User: The target is a DUF1858 domain-containing protein: MKEVDLKKSVHDLTETYPELIGILKELGFLGVANGVMRNTVGRVTTIPQGAQKMGKDLGEVIKILEASGFQIKP

The starting binder is this nanobody: EVQLVESGGGLVQPGGSLRLSCAASGFPLRYVFMSWVRQAPGKGLEWIGRILLLGRTQYNPSLKSLVTISRDNSKNTLYLQMNSLRAEDTATYYCARQNFALGRFDYWGQGTTVTVSS

Here is the predicted structure of the unmutated complex.
């Protein structure tokens, strides 16, 4: 069971689950495919924060992650 | 219940065109990466391409000029447009749903058969 804790940073989540990089990139999370950006901005950004910054509905993002096979921990 | 049903296959002459459909139920297509895959008689599976969450497409480089993948979210239906068909394109065509957490396709359709005969 692969769990995505929404309190963790994008950096920590993508280090644990590299497959999230592609999903987040296609959702419009800017810079997530760039290793330098993940290691800098990504350390201080969570998925809810990134969704808000990009104008994405967090509920939709959660449904996409669940449909991708992840369990979400709010 | 998740179901994927392909349709639109049949007999087509070389040089012809055909559009295949994949009707999905039990989940919205816009939430997942979807692929088309084919299998020629007696051969292994060949990945054709996929459509991503926001509608961007990626193709097998060897097939890129012959195929177009599209999606109609209101009908929850995936399409494969094929042009300039040749005998080697004779195959059963499947749509498949990507499960990223498992690292594989978790649901497949029954397939629809395309025969290209000269």

Advisor: All structures and binding changes here are computed from predicted interfaces, not measured.

User: With each chain numbered sequentially, the first substitution is F100I in the binder's CDR3. F100 rests against target E19 and I23 and shares a backbone hydrogen bond with S68. True or false: the mutant is predicted to outperform the starting design.

Advisor: True. I100 keeps those contacts and also packs against target S68. A compact, branched hydrophobic side chain probably fits between these helical residues better than a ring does. This mutant becomes the parent, the design that further substitutions are made on and compared with.

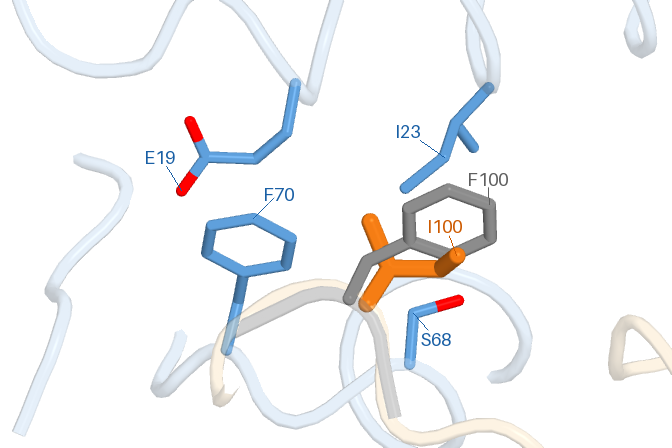
F100I is shown with target E19, I23, S68 and F70, with the old side chain gray, the new one orange and the target's residues blue. Only one of the repeated predictions is pictured each time, with dashes for its possible hydrogen bonds; the text goes by what most predictions agree on, which may be fewer bonds.

User: I100P replaces that isoleucine, which touches target E19, I23 and S68. Is the mutant predicted to be a stronger binder than the parent, or a weaker one?

Advisor: A much weaker one in the prediction, with no reliable bound arrangement. Proline lacks an amide hydrogen and restricts the backbone, so it may disrupt the main-chain pairing with target S68. I100 stays.

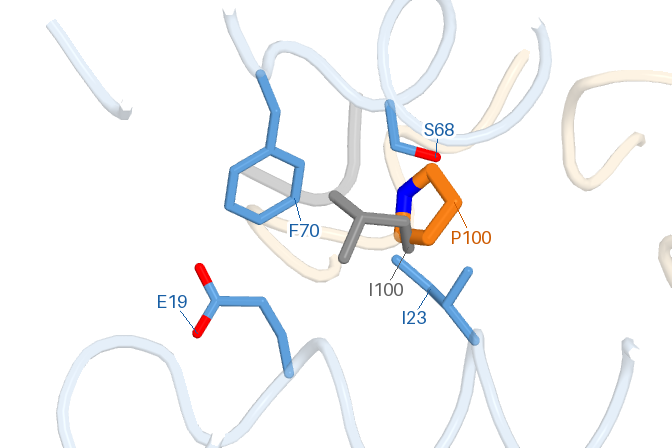
I100P is shown with target E19, I23, S68 and F70.

User: In the binder's CDR2, L54 lies against target E26. Is L54S an upgrade or a downgrade?

Advisor: A predicted upgrade. S54 hydrogen-bonds to target E26 through both its side chain and its backbone. Neighboring binder L53 gains a backbone hydrogen bond to E26 too, though it loses contact with target I64. The glutamate's carboxylate seems better served by a small hydrogen-bond donor than by leucine's hydrocarbon. The parent now carries F100I and L54S.

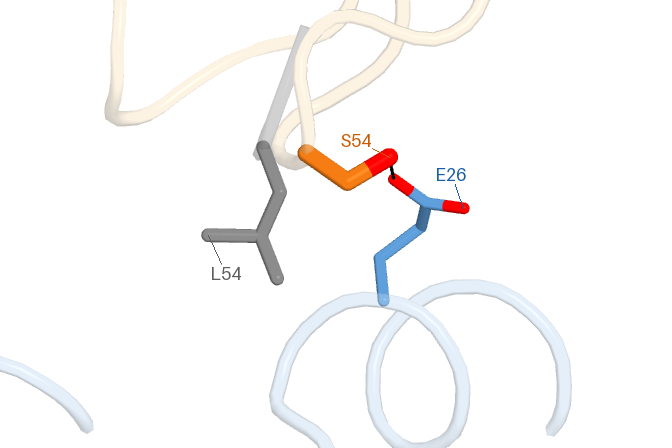
L54S is shown beside target E26.

User: Back in CDR3, I100 still contacts target E19, I23 and S68. Can I100H out-bind the parent?

Advisor: No, it is predicted to fall far short. H100 keeps the contacts with target E19 and I23 and the backbone bond to S68, but no longer packs against S68. Like phenylalanine, it offers a flat ring, and its polarity probably makes it a poorer partner for I23.

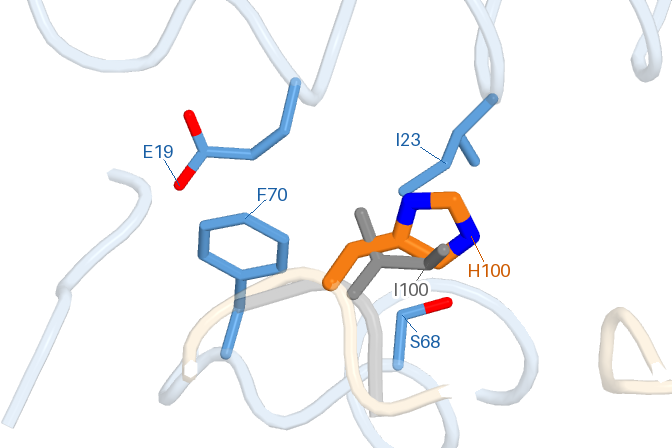
I100H is shown among target E19, I23, S68 and F70.

User: Binder A101 makes backbone hydrogen bonds to target K2 and S68 and nestles against K2, G69 and F70. What happens to binding with A101L?

Advisor: Predicted binding drops sharply, and no dependable complex emerges. With the backbone held so close to the target, there is probably room for a methyl group but not for leucine.

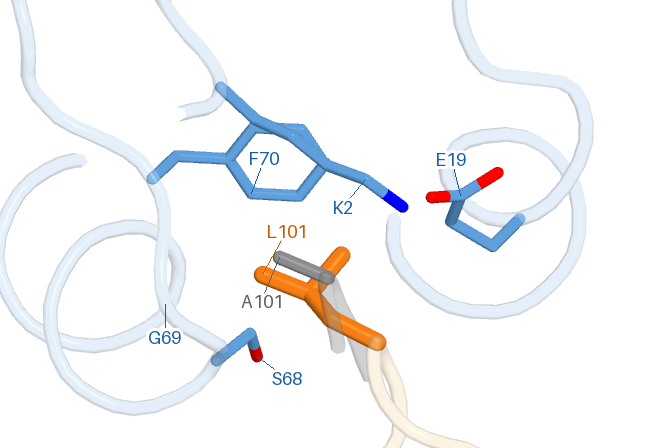
A101L is shown with target K2, E19, S68, G69 and F70.

User: In the parent's CDR1, Y31 lies across target E60, K63 and I64. True or false: Y31M would outperform the parent.

Advisor: False, it is predicted to underperform badly. M31 still touches target K63 and I64 but loses E60. A broad aromatic ring likely covers this helix face better than a thin, flexible chain.

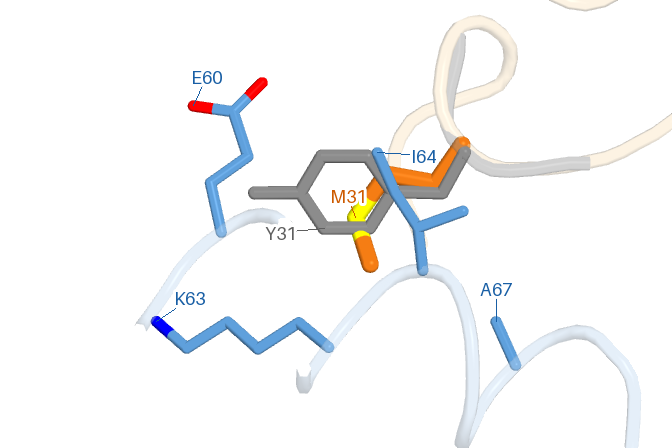
Y31M is shown against target E60, K63, I64 and A67.

User: Take I100P again, now with S54 in the binder and I100 contacting target E19, I23 and S68. Is it stronger or weaker than the parent?

Advisor: Far weaker, by prediction, and again without a trustworthy placement. The added CDR2 hydrogen bonds apparently cannot make up for what proline does to CDR3.

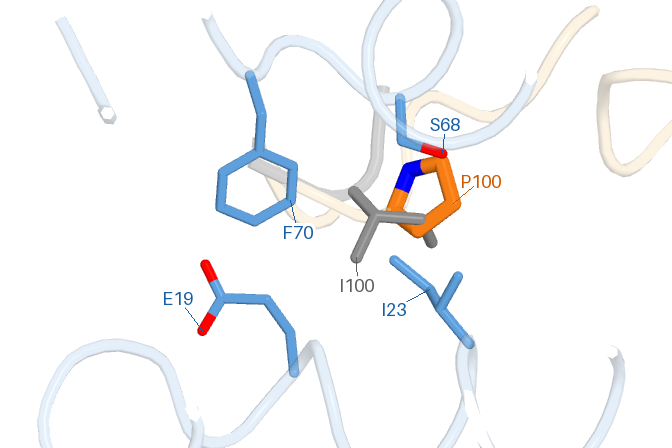
I100P is shown near target E19, I23, S68 and F70.

User: Binder L53 touches target E26 and L27, and its backbone hydrogen-bonds to E26. Is L53Y an upgrade or a downgrade?

Advisor: A downgrade in modelled binding. Y53 hydrogen-bonds to the backbone of target E26 and L27 and reaches I64, while binder Y31 gains a hydrogen bond to target E60. However, target E26 loses its contact with binder F33 and its bond to the S54 backbone. Binder R56 also moves away from the like charge of target K25. The larger ring may unsettle the arrangement around E26 at a cost the gains do not cover.

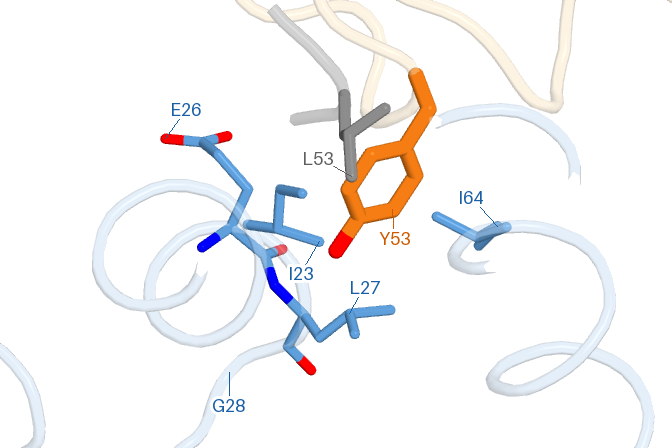
L53Y is shown with target I23, E26, L27, G28 and I64.

User: One mutant combines F33Y in CDR1 with N99L in CDR3. F33 leans on target E26, and N99 only grazes target S68 and G69. Can it out-bind the parent?

Advisor: No, its predicted binding falls well short. Y33 still meets target E26, and L99 packs against S68 and G69. Meanwhile binder V32 loses target A67, and binder I100 loses its packing against S68. The extra bulk may displace these neighbors, but this pair alone cannot show which substitution is responsible.

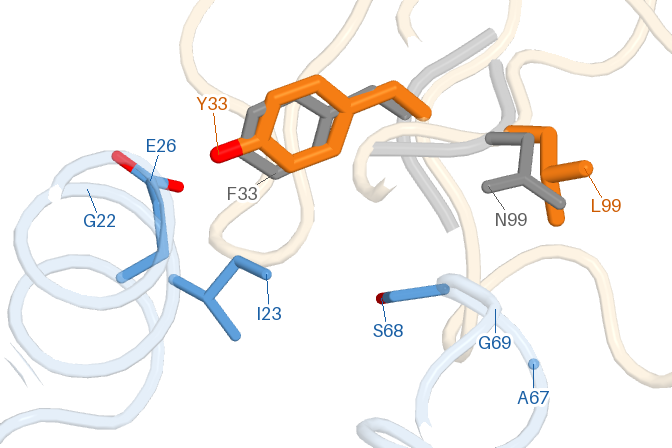
F33Y and N99L are shown with target G22, I23, E26, A67, S68 and G69.

User: What happens to binding if N99E alone changes that light contact with target S68 and G69?

Advisor: Computed binding decreases steeply, leaving no credible complex to inspect. A longer, charged side chain may be hard to accommodate there, or asparagine may help shape CDR3. Its sparse target contacts do not explain so large an effect.

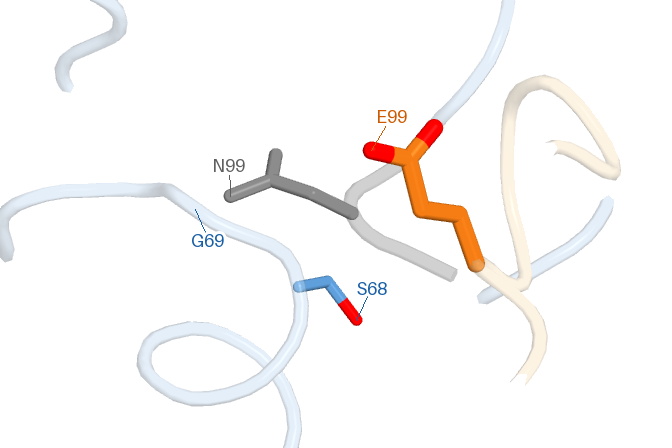
N99E is shown beside target S68 and G69.

User: Now pair R56K with N99L. R56, in CDR2, forms a salt bridge with target E26 and sits near the positive K25, while N99 brushes target S68 and G69. True or false: this mutant would outperform the parent.

Advisor: False, it is expected to bind far worse, and its position on the target is uncertain. Lysine preserves the positive charge, and N99L appears in another poor mutant, so suspicion leans toward the leucine without settling on it.

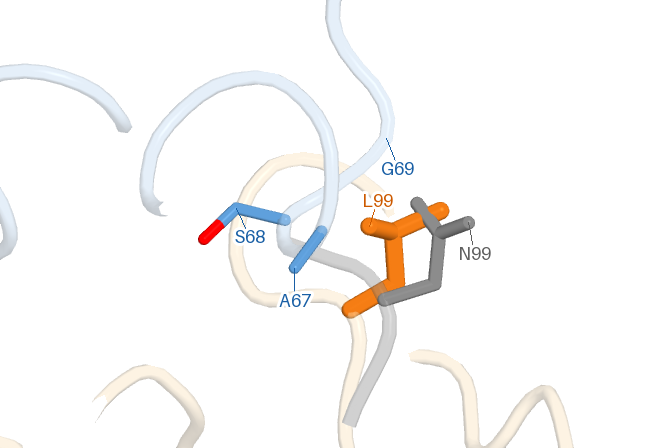
N99L is shown near target A67, S68 and G69, with the mutant laid onto the earlier design's pose.

User: R56S by itself replaces the arginine that pairs with target E26 near K25. Is that a stronger binder or a weaker one?

Advisor: Neither, it is predicted to bind about equally. S56 makes no persistent target contact. Losing the attraction to E26 may be offset by removing the repulsion from K25, or the salt bridge may simply contribute little. The parent keeps R56.

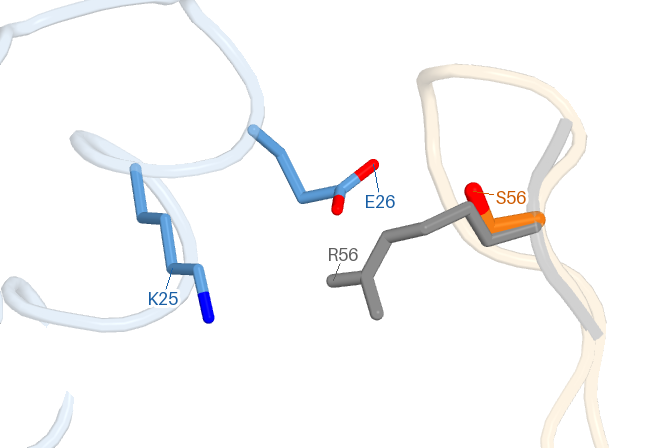
R56S is shown with target K25 and E26.

User: Y31A removes the binder ring that covers target E60, K63 and I64. Upgrade or downgrade?

Advisor: A large predicted downgrade, with no well-defined binding mode. Together with Y31M, this suggests that the target helix needs the broad surface tyrosine supplies, which a methyl group cannot approach.

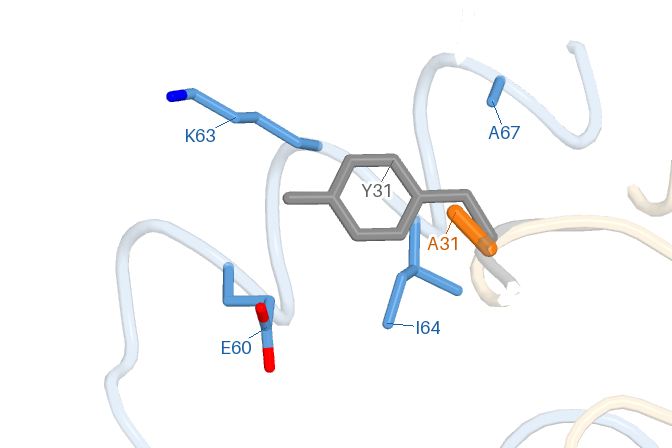
Y31A is shown near target E60, K63, I64 and A67, overlaid on the earlier design's pose.

User: Binder R30, in CDR1, forms a salt bridge with target E60, as R56 does with target E26. Can R30A with R56T out-bind the parent?

Advisor: No, the prediction puts it far behind and cannot place it reliably. Both salt-bridging side chains are gone. Since position 56 tolerates serine, losing R30 is the likelier cause, but threonine is branched and neither substitution is isolated here.

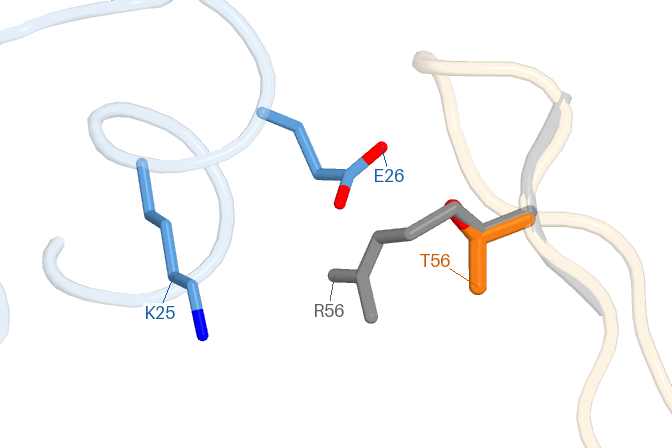
R56T is shown near target K25 and E26, overlaid on the earlier design's pose.

User: Binder F33 rests against target E26. What does F33E do to binding?

Advisor: Predicted binding decreases greatly, and no convincing complex forms. The substitution removes an aromatic surface and would put a negative charge beside the target's glutamate, so lost packing and repulsion are both plausible causes.

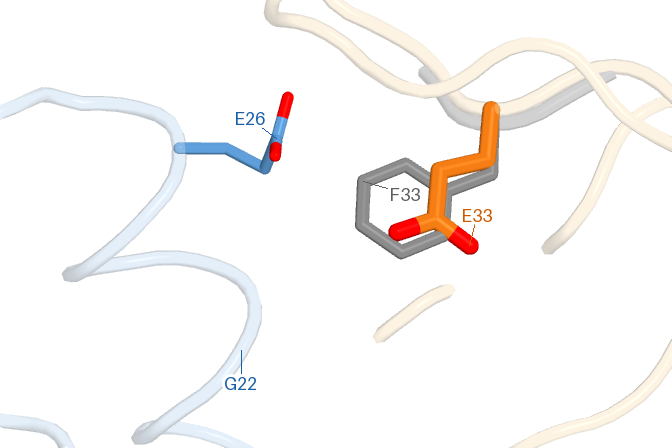
F33E is shown near target G22 and E26, overlaid on the earlier design's pose.

User: Consider N99L alone, at the asparagine that skims target S68 and G69. True or false: it would outperform the parent.

Advisor: False, it is modelled as much weaker, without a dependable bound structure. N99L is therefore damaging enough to account for both double mutants containing it, which leaves F33Y and R56K unjudged. With glutamate also unfavorable, asparagine's small polar side chain may be supporting the loop's shape.

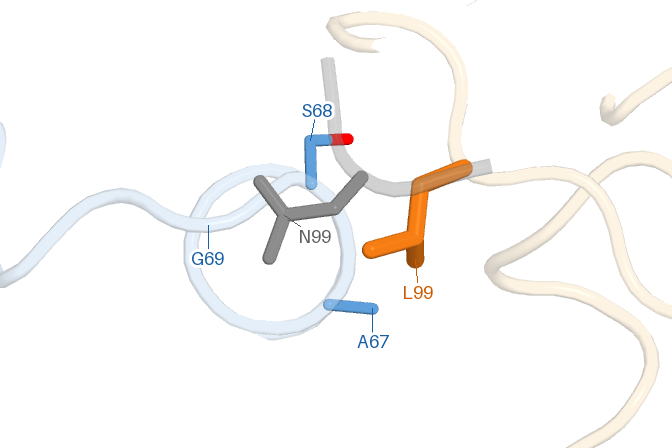
N99L is shown with target A67, S68 and G69.

User: F33R with N99D changes both the ring against target E26 and the amide near target S68 and G69. Stronger or weaker than the parent?

Advisor: Much weaker in the prediction, with no reliable contacts to read. Arginine could in principle pair with target E26, and aspartate preserves asparagine's size, yet the combination fares poorly. The lost ring, either new charge or some mixture could be responsible.

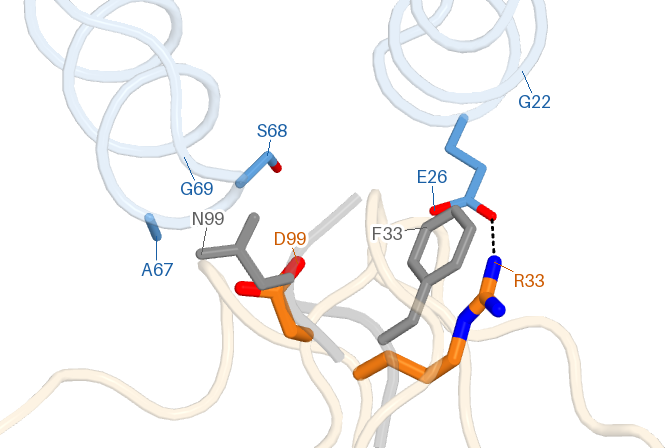
F33R and N99D are shown with target G22, E26, A67, S68 and G69.

User: In CDR2, L52 packs against target E26, and R56 forms its salt bridge with E26 close to K25. Is L52R with R56S an upgrade or a downgrade?

Advisor: A predicted upgrade, and both substitutions are kept. R52 lies against target E26, S56 now hydrogen-bonds to it, and position 56 no longer puts a positive charge near target K25. Because R56S alone ties, L52R appears to make the difference, at least alongside serine. Positive charge may be better placed at 52, although no salt bridge is modelled there.

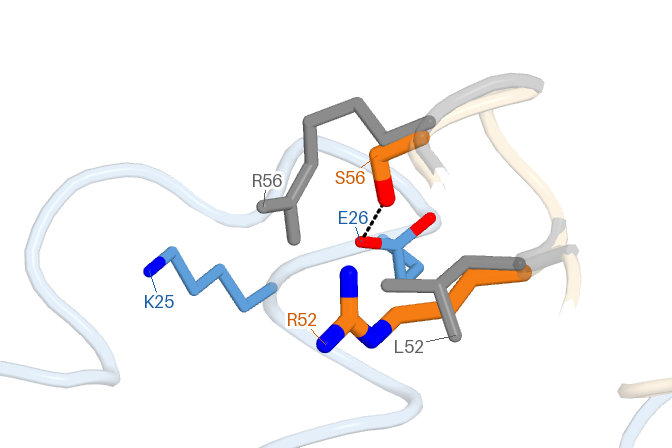
L52R and R56S are shown with target K25 and E26.

User: Which design ranks highest overall?

Advisor: The one carrying L52R, L54S, R56S and F100I: EVQLVESGGGLVQPGGSLRLSCAASGFPLRYVFMSWVRQAPGKGLEWIGRIRLSGSTQYNPSLKSLVTISRDNSKNTLYLQMNSLRAEDTATYYCARQNIALGRFDYWGQGTTVTVSS

It is predicted to bind far better than the starting nanobody, and its interface is modelled with confidence.

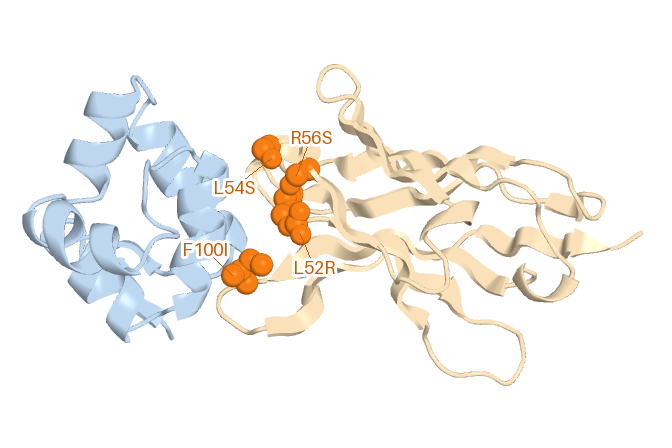
The whole final complex is shown with the target pale blue, the binder pale orange and the side chains that differ from the start as orange spheres.

User: What does this target want from a binder?

Advisor: The predictions favor three areas of contact. Around target E26, they favor small hydrogen-bond donors at binder 54 and 56, the latter together with R52, while F33 and L53 supply packing. Along the target helix from E60 to A67, they favor a broad aromatic side chain at binder 31, flanked by V32 and probably helped by the R30 salt bridge to E60. At target S68, they favor backbone pairing with CDR3, with a branched hydrophobic I100 facing target E19 and I23, a small A101 against target G69 and F70, and binder N99 retained despite its slight contact.

The predictions argue against proline or histidine at binder 100, bulk at 101, leucine or glutamate at 99, tyrosine at 53, a negative charge at 33 and removal of the ring at 31. Added contacts can come with weaker predicted binding when neighboring residues lose theirs.